# An antibody Fv against a DUF488 domain-containing protein

The site on this DUF488 domain-containing protein mixes carboxylates with nonpolar side chains on a largely helical surface. A binder has to cover greasy surface without stripping water from charges it cannot pair. Every structure and binding outcome here comes from a computational model, and none has been measured.

Target sequence: MNVYTYQIAKWRKVRQKHIFPLDTTIKSGEELLAPTWNMVMGHKAGAITDEQYEDAYMDILSERYAAFPDYFEWLTELDKVALGCYCPAGKFCHRHILVKFLKEITEVNYLGEIE

Starting Fv: VH: QVQLVQSGAEVKKPGSSVKVSCKASGGTLRNSAIGWVRQAPGQGLEWVGSVVVIRGTANYARKFQGRVTITADKSSNIAYMELTSLRFEDTAVYYCAREKLRKTRRGVYTSPNGMDVWGQGTTVTVSS VL: QSALTQPPSASGSPGQSVTISCTGTYNGGGRLFFVSWYQQHAGKVPKLMIFESSKRPSGVPDRFSGSKSGNTASLTVSGLQAEDEADYYCSSLVLKEKTQVFGGGTKLTVL

The predicted pose of the binder on its target:
Amino acid sequence: MNVYTYQIAKWRKVRQKHIFPLDTTIKSGEELLAPTWNMVMGHKAGAITDEQYEDAYMDILSERYAAFPDYFEWLTELDKVALGCYCPAGKFCHRHILVKFLKEITEVNYLGEIE
Amino acid sequence: QVQLVQSGAEVKKPGSSVKVSCKASGGTLRNSAIGWVRQAPGQGLEWVGSVVVIRGTANYARKFQGRVTITADKSSNIAYMELTSLRFEDTAVYYCAREKLRKTRRGVYTSPNGMDVWGQGTTVTVSS
Amino acid sequence: QSALTQPPSASGSPGQSVTISCTGTYNGGGRLFFVSWYQQHAGKVPKLMIFESSKRPSGVPDRFSGSKSGNTASLTVSGLQAEDEADYYCSSLVLKEKTQVFGGGTKLTVL
């Protein structure tokens, strides 16, 4: 599985490279890949650290992986995918944690951010 | 309250096979996985494998891949573990244990709940 | 050779607290998923003490608590009692293989 990350606004560059864009945001994206509203708000408010956010999101993903195996089977069979969020390149973002999670369930070649 | 009762002790020669049974009473295994865990004398717990009873889907630790077969008969409420090509280091107590599953909307059972009911253990001795 | 590392022993006096660690080492520092802890008295079958990293089954005293952060889980036994002397094992789910692994075990001695 060849995995990239990208900012949602750059979706045209992703398609131009023949990479499948996946929106991972709460409102418009893949629900099974998105963080929860509560953890996003808790992190923005300073109520949880980056490490606590990563632990919570990884646990949620593992629960979804167990509950929805057909979805993750479909996902992991994609050849080239880009994981999208609104966050700027280089900032702390759930899409980078999602790459770490995908490495726990399949062979992943992370090829970086699409500029 | 589910209880697990295992078959009796076995003495086997190297190169032979053993099949241990695990029968549930006081409830059904339908919504469960049955895990198999062994413990050699004076040693720790070692996970062998499991079967999701309703689906018959089995998973095995890499160490046992190719030598172990774990099955379940949901009509009789019995699970089995068969270990082939026995070696002296296979001498251990073999436990079966239940792990409760949750049914998803798509009918898939998952198991985050740990092994909460254990059989009494079956001693398998490999001796020449 | 265990993919989960536990200290081989731990000890404490009655009334004290003891913490047993469990650290994932498979895949170069393996993250733990769905951690469970098991207690085994000498000659007895294992008993589930903690599941889902921090939850207690019915009938397990609240002086047993579990936590997890990344690749390390902890079992804390507070208010140590003589009957807590046992072997303790952690376990984790291996998501990719849909298998489980146990730690090597910790012998807890109450002094």

Numbering runs sequentially along each chain rather than by an antibody scheme. Binder residues are marked VH or VL, and unmarked residues are the target's. Each candidate is built on, and compared with, the incumbent, the best design so far.

At the start, CDR-H3 lies over A66, A67 and P69. CDR-L1 and the nearby VL framework face D55, M58, D59 and S62, while CDR-L3 meets Y65, F101 and the stretch from E104 to E107.

## CDR-H3 and the margins of the site

The first candidate is VH Y109F + VL L93V, and its complex is predicted to be tighter than the starting one. These positions, in CDR-H3 and CDR-L3, make no steady target contact before or after. Elsewhere, VH R102 gains a salt bridge to E63, while VH V108 leaves P69 and VH T110 leaves A66. Losing a hydroxyl and shortening a side chain may resettle the loops, but the contacts credit neither substitution alone. Both carry forward.

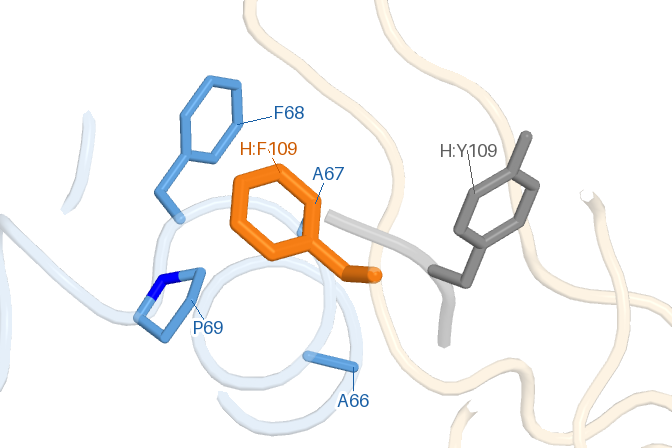
VH Y109F near target residues A66 to P69, with the old side chain gray, the new one orange and the target's residues blue. Only one of the repeated predictions is pictured each time, with dashes for its possible hydrogen bonds; the discussion ignores those that don't recur across predictions.

Next is VL Y26E, which the model puts about level with the incumbent. Neither the tyrosine nor the glutamate at this CDR-L1 position holds a steady contact, which may be why an added negative charge is tolerated near an acidic target. The incumbent stays.

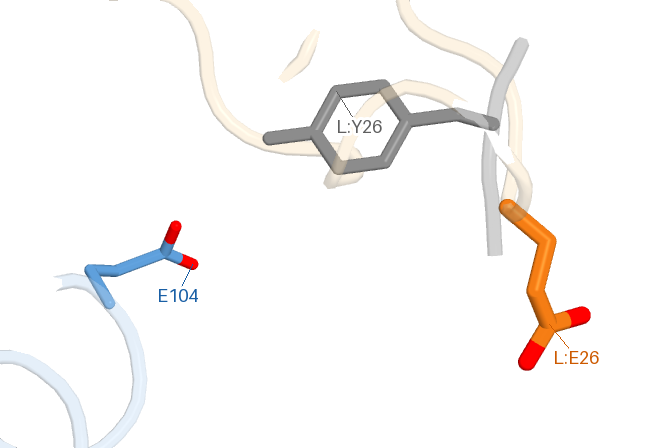
VL Y26E, shown with the target's E104.

Against the incumbent, VH R102N likely ties on binding. The CDR-H3 arginine forms the salt bridge to E63, and asparagine puts no steady contact in its place. That ion pair seems to be worth little, perhaps because water serves both charges nearly as well. The substitution is not adopted.

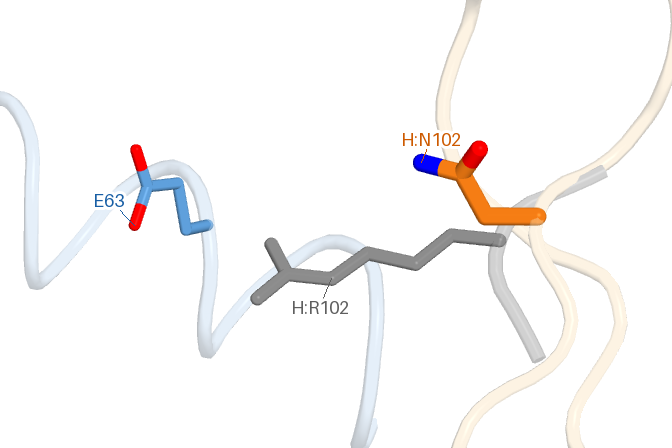
VH R102N, shown with the target's E63.

## The helical face, from E54 to F68

Introducing VL R31L is expected to lower binding sharply. In CDR-L1, the arginine forms salt bridges with E54 and D55 and rests against M58. With leucine, the model cannot place the Fv reliably, so there are no new contacts to read. Leucine could suit a methionine but offers the carboxylates nothing, which suggests that charge matters here. The arginine stays.

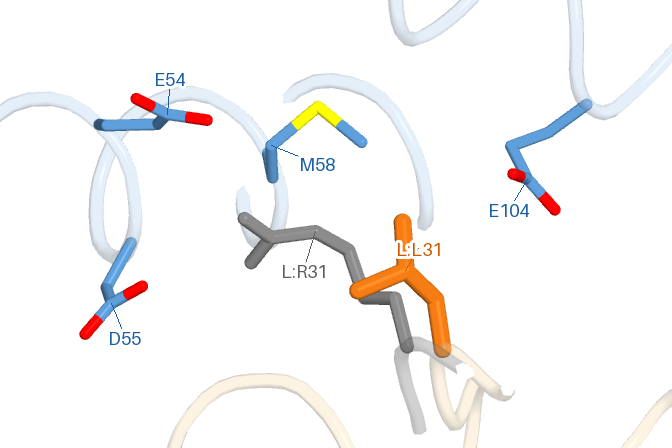
VL R31L, with the target's E54, D55, M58 and E104.

With VH T104H + VH R106Y, the modelled hold on the target is much looser. Both CDR-H3 positions keep their partners: histidine lies against A67 as threonine does, and tyrosine against F68 as arginine does. VH T110 even regains A66. These contacts do not explain the loss. Removing a positive charge near an acidic surface may contribute, but the substitutions are not separated, and both are dropped.

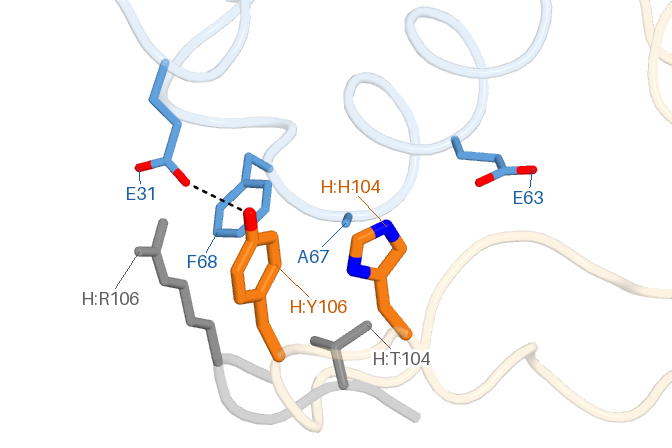
VH T104H + VH R106Y with the target's E31, E63, A67 and F68, the old binder laid onto the new pose.

The VL L95Y variant's predicted affinity sinks far below the incumbent's. This CDR-L3 leucine nestles among Y65, F101, E104 and I105, and the tyrosine variant yields no trustworthy pose. The likely reading is a snug, mostly hydrophobic recess that accepts a branched aliphatic side chain but not a longer, rigid ring tipped with a hydroxyl. Leucine is retained.

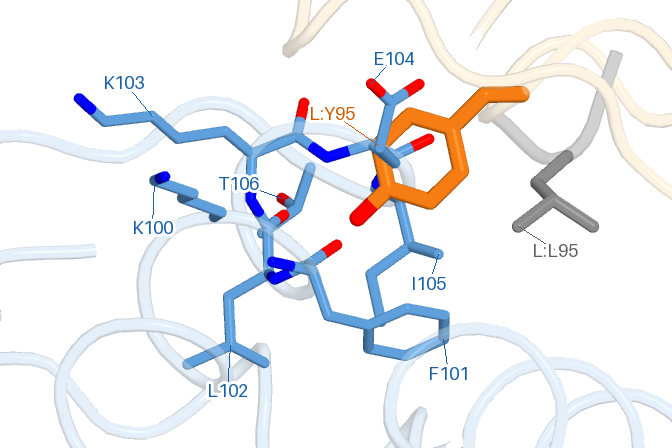
VL L95Y with target residues K100 to T106, the variant laid onto the earlier design's pose.

The complex with VL S53K + VL T99A is predicted to be tighter than the incumbent's. In CDR-L2, serine has no steady contact, whereas lysine reaches D59 and forms a salt bridge. The CDR-L3 position stays clear of the target as threonine or alanine. Elsewhere, VH T110 settles on A66 and A67 and VL F33 adds M58, while the VH R102 bridge to E63 and the VL S69 hydrogen bond to D55 disappear. The new ion pair is a plausible cause, though it is not tested alone. Both substitutions enter the incumbent.

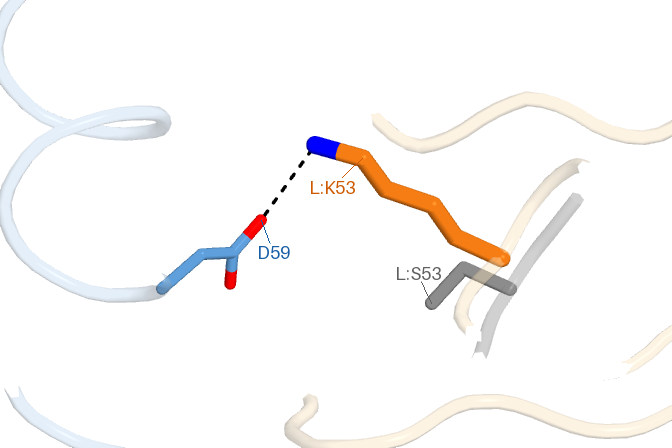
VL S53K, shown with the target's D59.

For VL Y26N + VL L95Y versus the incumbent, the prediction is far weaker binding. VL Y26 only grazes E104, while VL L95 now sits against S62, Y65, F101 and I105. The variant's placement is too uncertain to interpret. Since VL L95Y alone has a similar effect, it is the likelier cause, and the asparagine's share is unknown. Neither is kept.

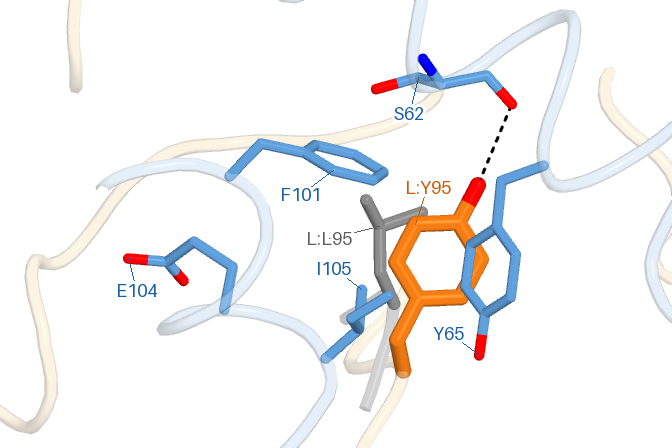
VL L95Y, with the target's S62, Y65, F101, E104 and I105.

Against the incumbent, VH F109L + VL R31F likely loses on binding. The VH leucine picks up A66 and A67, which the phenylalanine it replaces does not steadily touch, but VH T110 loses both and VL L95 leaves S62. The new VL phenylalanine lies against D55 and M58, without arginine's salt bridges to E54 and D55. As with VL R31L, a nonpolar side chain appears a poor exchange for that charge, although the VH substitution may share the cost. The incumbent stands.

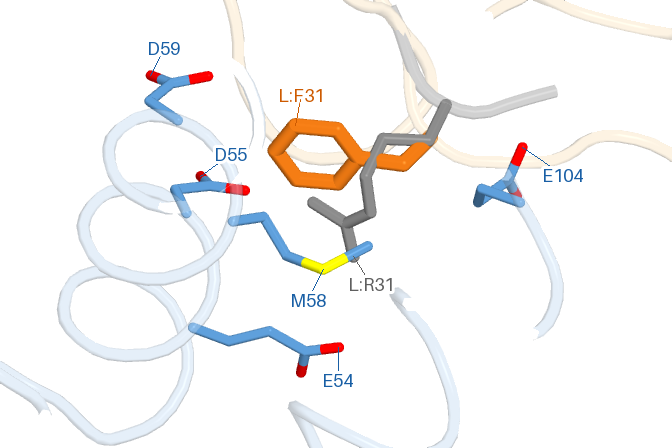
VL R31F, with the target's E54, D55, M58, D59 and E104.

## CDR-H3 beside A66, and the neighbouring VL loops

Introducing VH P112F is expected to raise binding. Proline at this CDR-H3 position makes no steady contact, and phenylalanine just brushes A66. VL K68, in the framework, gains a salt bridge to D55 and VL K98 comes to rest on Y65, while VH T110 leaves A66. The gain belongs to this one substitution, but the direct contact is so light that a reshaped loop may matter as much as the ring. It carries forward.

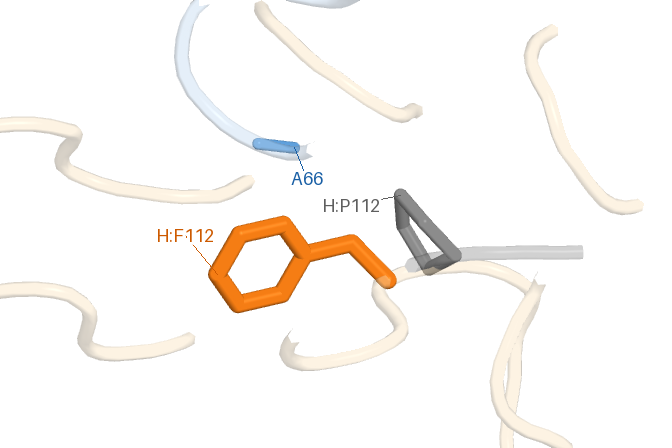
VH P112F, shown with the target's A66.

With VL L32I + VL F33H in CDR-L1, the modelled hold is looser. VL L32 skims D59, and isoleucine loses even that. VL F33 spans M58, S62 and E104; histidine keeps the latter pair and hydrogen-bonds to E104, but gives up M58. VL R31 adds packing on E54, and VL K68 loses its D55 bridge. The new hydrogen bond may not repay the lost nonpolar cover on methionine, though the isoleucine could also contribute. The pair is set aside.

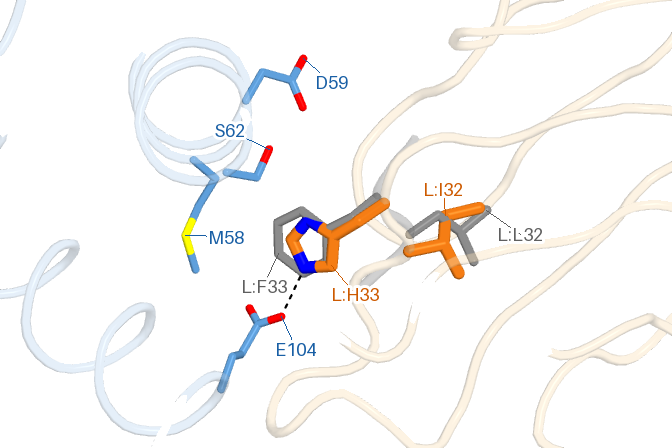
VL L32I + VL F33H, with the target's M58, D59, S62 and E104.

The VH F112L + VL R31S variant's affinity probably falls below the incumbent's. The VH leucine no longer reaches A66. The VL serine gives up arginine's contacts with E54, D55 and M58, and instead touches and hydrogen-bonds to E104. VH T110 gains A66 and VL F33 gains F101, but the VL K68 bridge to D55, VL L95 on S62 and VL K98 on Y65 all go. Each substitution removes a feature that earlier candidates suggest is useful, so the loss cannot be apportioned. Neither is adopted.

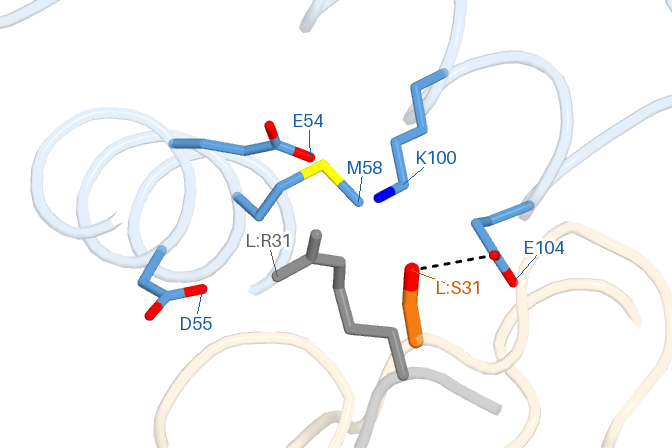
VL R31S, with the target's E54, D55, M58, K100 and E104.

The complex with VH F112W + VL Q100W is predicted to be tighter than the incumbent's. Where phenylalanine only brushes A66, the VH tryptophan lies against both Y65 and A66. The VL position, in CDR-L3, has no steady target contact before or after. Here too, VL K68 loses D55, VL L95 loses S62 and VL K98 loses its packing on Y65, so those contacts look dispensable. The broader indole covering nonpolar surface is the natural inference, although the VL tryptophan could help indirectly. Both join the incumbent.

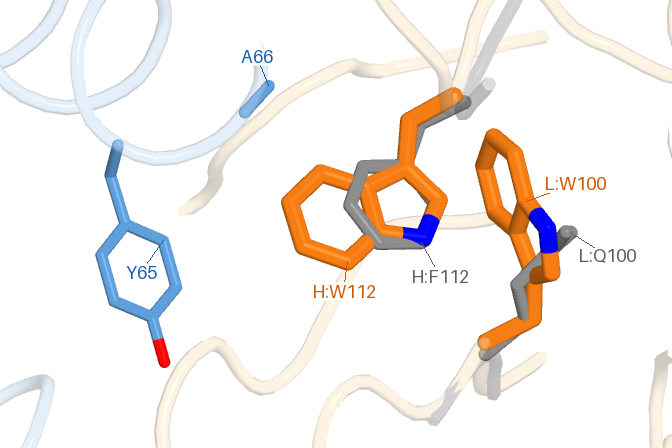
VH F112W + VL Q100W, with the target's Y65 and A66.

For VH R106H + VL K98S versus the incumbent, computed binding is much weaker. VH R106 now forms a salt bridge with E31, whereas histidine merely grazes D70. The faint touch of VL K98 on Y65 vanishes with serine. CDR-H3 also shifts: VH F109 gains P69, but VH V108 leaves F68, VH T110 leaves A67 and VH W112 leaves Y65. Both candidates that replace VH R106 fare badly, hinting that its charge or reach steadies the loop, but neither isolates it. The incumbent stays.

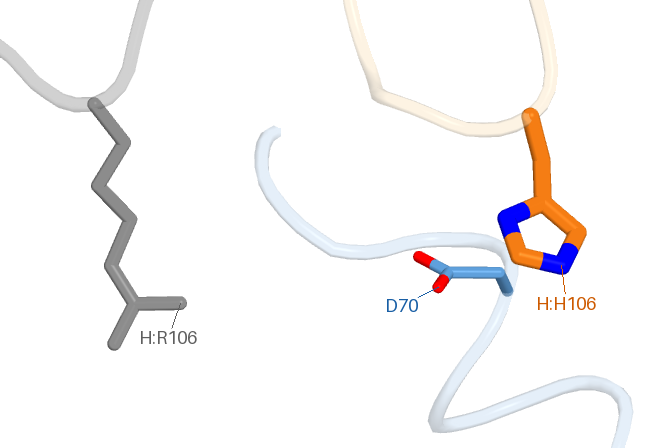
VH R106H with the target's D70, the old binder laid onto the new pose.

## CDR-L1 and CDR-L3 around S62 and E104

Against the incumbent, VL F33N + VL F34Y likely loses heavily on binding. VL F33 covers M58, S62 and E104, and VL F34 lies on S62 and E63. The model finds no dependable arrangement for the variant. Asparagine removes a broad nonpolar face, and tyrosine adds a hydroxyl that may lack room; either could be responsible. Both phenylalanines remain.

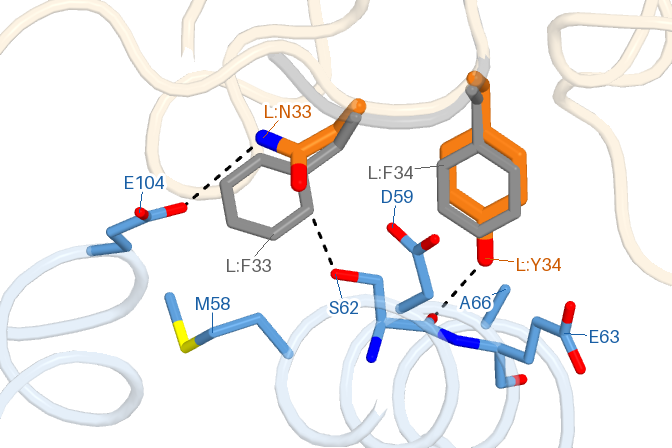
VL F33N + VL F34Y, with the target's M58, D59, S62, E63, A66 and E104.

Introducing VL F33L + VL K96L is expected to lower binding steeply. Besides the ring over M58, S62 and E104, this removes a CDR-L3 lysine that runs along E104, I105 and T106 to a salt bridge with E107, while its backbone hydrogen-bonds to that of E104. Again the pose is unresolved. Leucine keeps the greasy character of one position without its flat shape and erases the charge of the other, and both may matter. Neither substitution is kept.

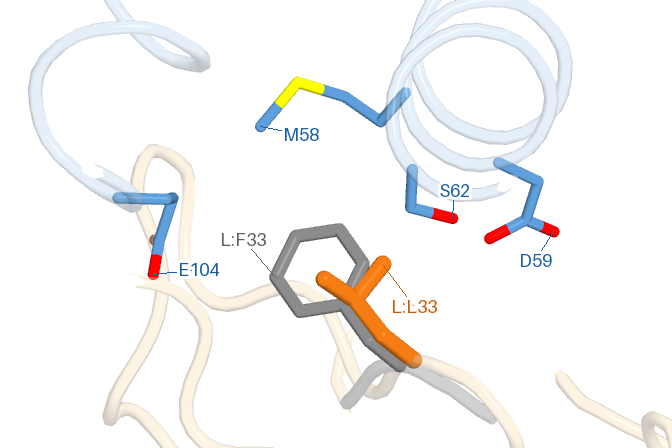
VL F33L with the target's M58, D59, S62 and E104, the variant laid onto the earlier design's pose.

With VH F109W + VL K96R, the modelled hold is neither clearly tighter nor looser. Tryptophan, like phenylalanine, only skims A66 and A67. Arginine preserves the E107 salt bridge, the backbone bond to E104 and the packing on I105 and T106. It adds hydrogen bonds to the backbone of K103 and T106, while it and VL L95 both lose packing on E104. Either long cation seems to serve, and the incumbent is unchanged.

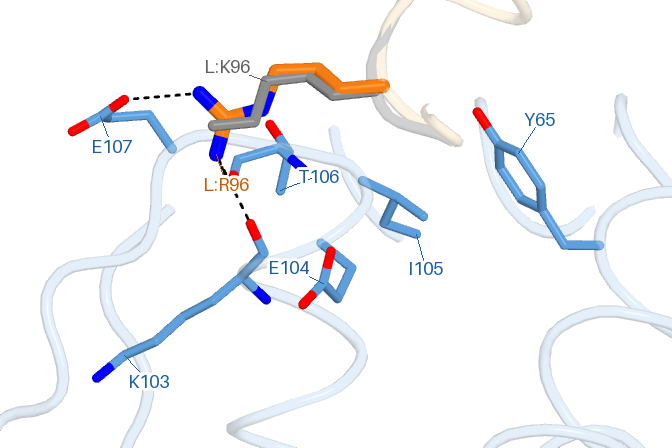
VL K96R, with the target's Y65 and K103 to E107.

## The whole interface

The best design is the one established by VH F112W + VL Q100W. Relative to the start, it carries VH Y109F + VH P112W + VL S53K + VL L93V + VL T99A + VL Q100W. It is predicted to bind far better, with a confidently modelled interface.

Final Fv: VH: QVQLVQSGAEVKKPGSSVKVSCKASGGTLRNSAIGWVRQAPGQGLEWVGSVVVIRGTANYARKFQGRVTITADKSSNIAYMELTSLRFEDTAVYYCAREKLRKTRRGVFTSWNGMDVWGQGTTVTVSS VL: QSALTQPPSASGSPGQSVTISCTGTYNGGGRLFFVSWYQQHAGKVPKLMIFEKSKRPSGVPDRFSGSKSGNTASLTVSGLQAEDEADYYCSSVVLKEKAWVFGGGTKLTVL

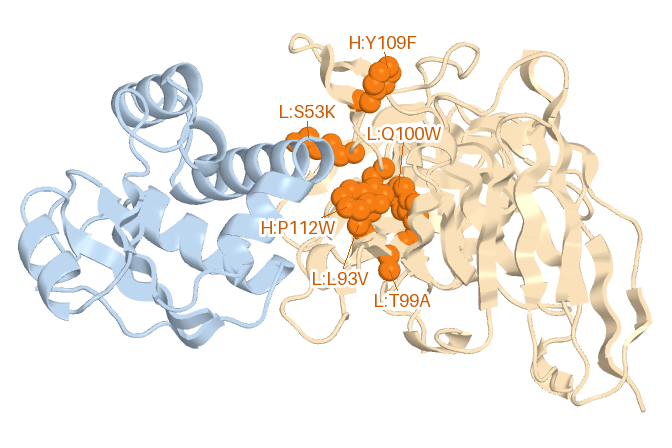
The final complex, with the target pale blue, the binder pale orange and side chains that differ from the start as orange spheres.

The predictions favor nonpolar packing flanked by long cations. The firmest evidence, from single substitutions, supports leucine at VL 95 against Y65, F101 and I105, arginine at VL 31 against E54 and D55, and a large aromatic at VH 112, where tryptophan covers Y65 and A66. Paired substitutions suggest keeping phenylalanine at VL 33 over M58 and S62, with VL F34 beside it. They also favor lysine at VL 53 for D59, lysine or arginine at VL 96 for E107, and arginine at VH 106 near E31.

The predictions argue against tyrosine at VL 95, neutral residues at VL 31 and smaller or more polar ones at VL 33. Extra polar contacts alone are a poor guide: the bridge from VH R102 to E63 appears expendable, and the variants with new side-chain hydrogen bonds around E104 bring no predicted gain.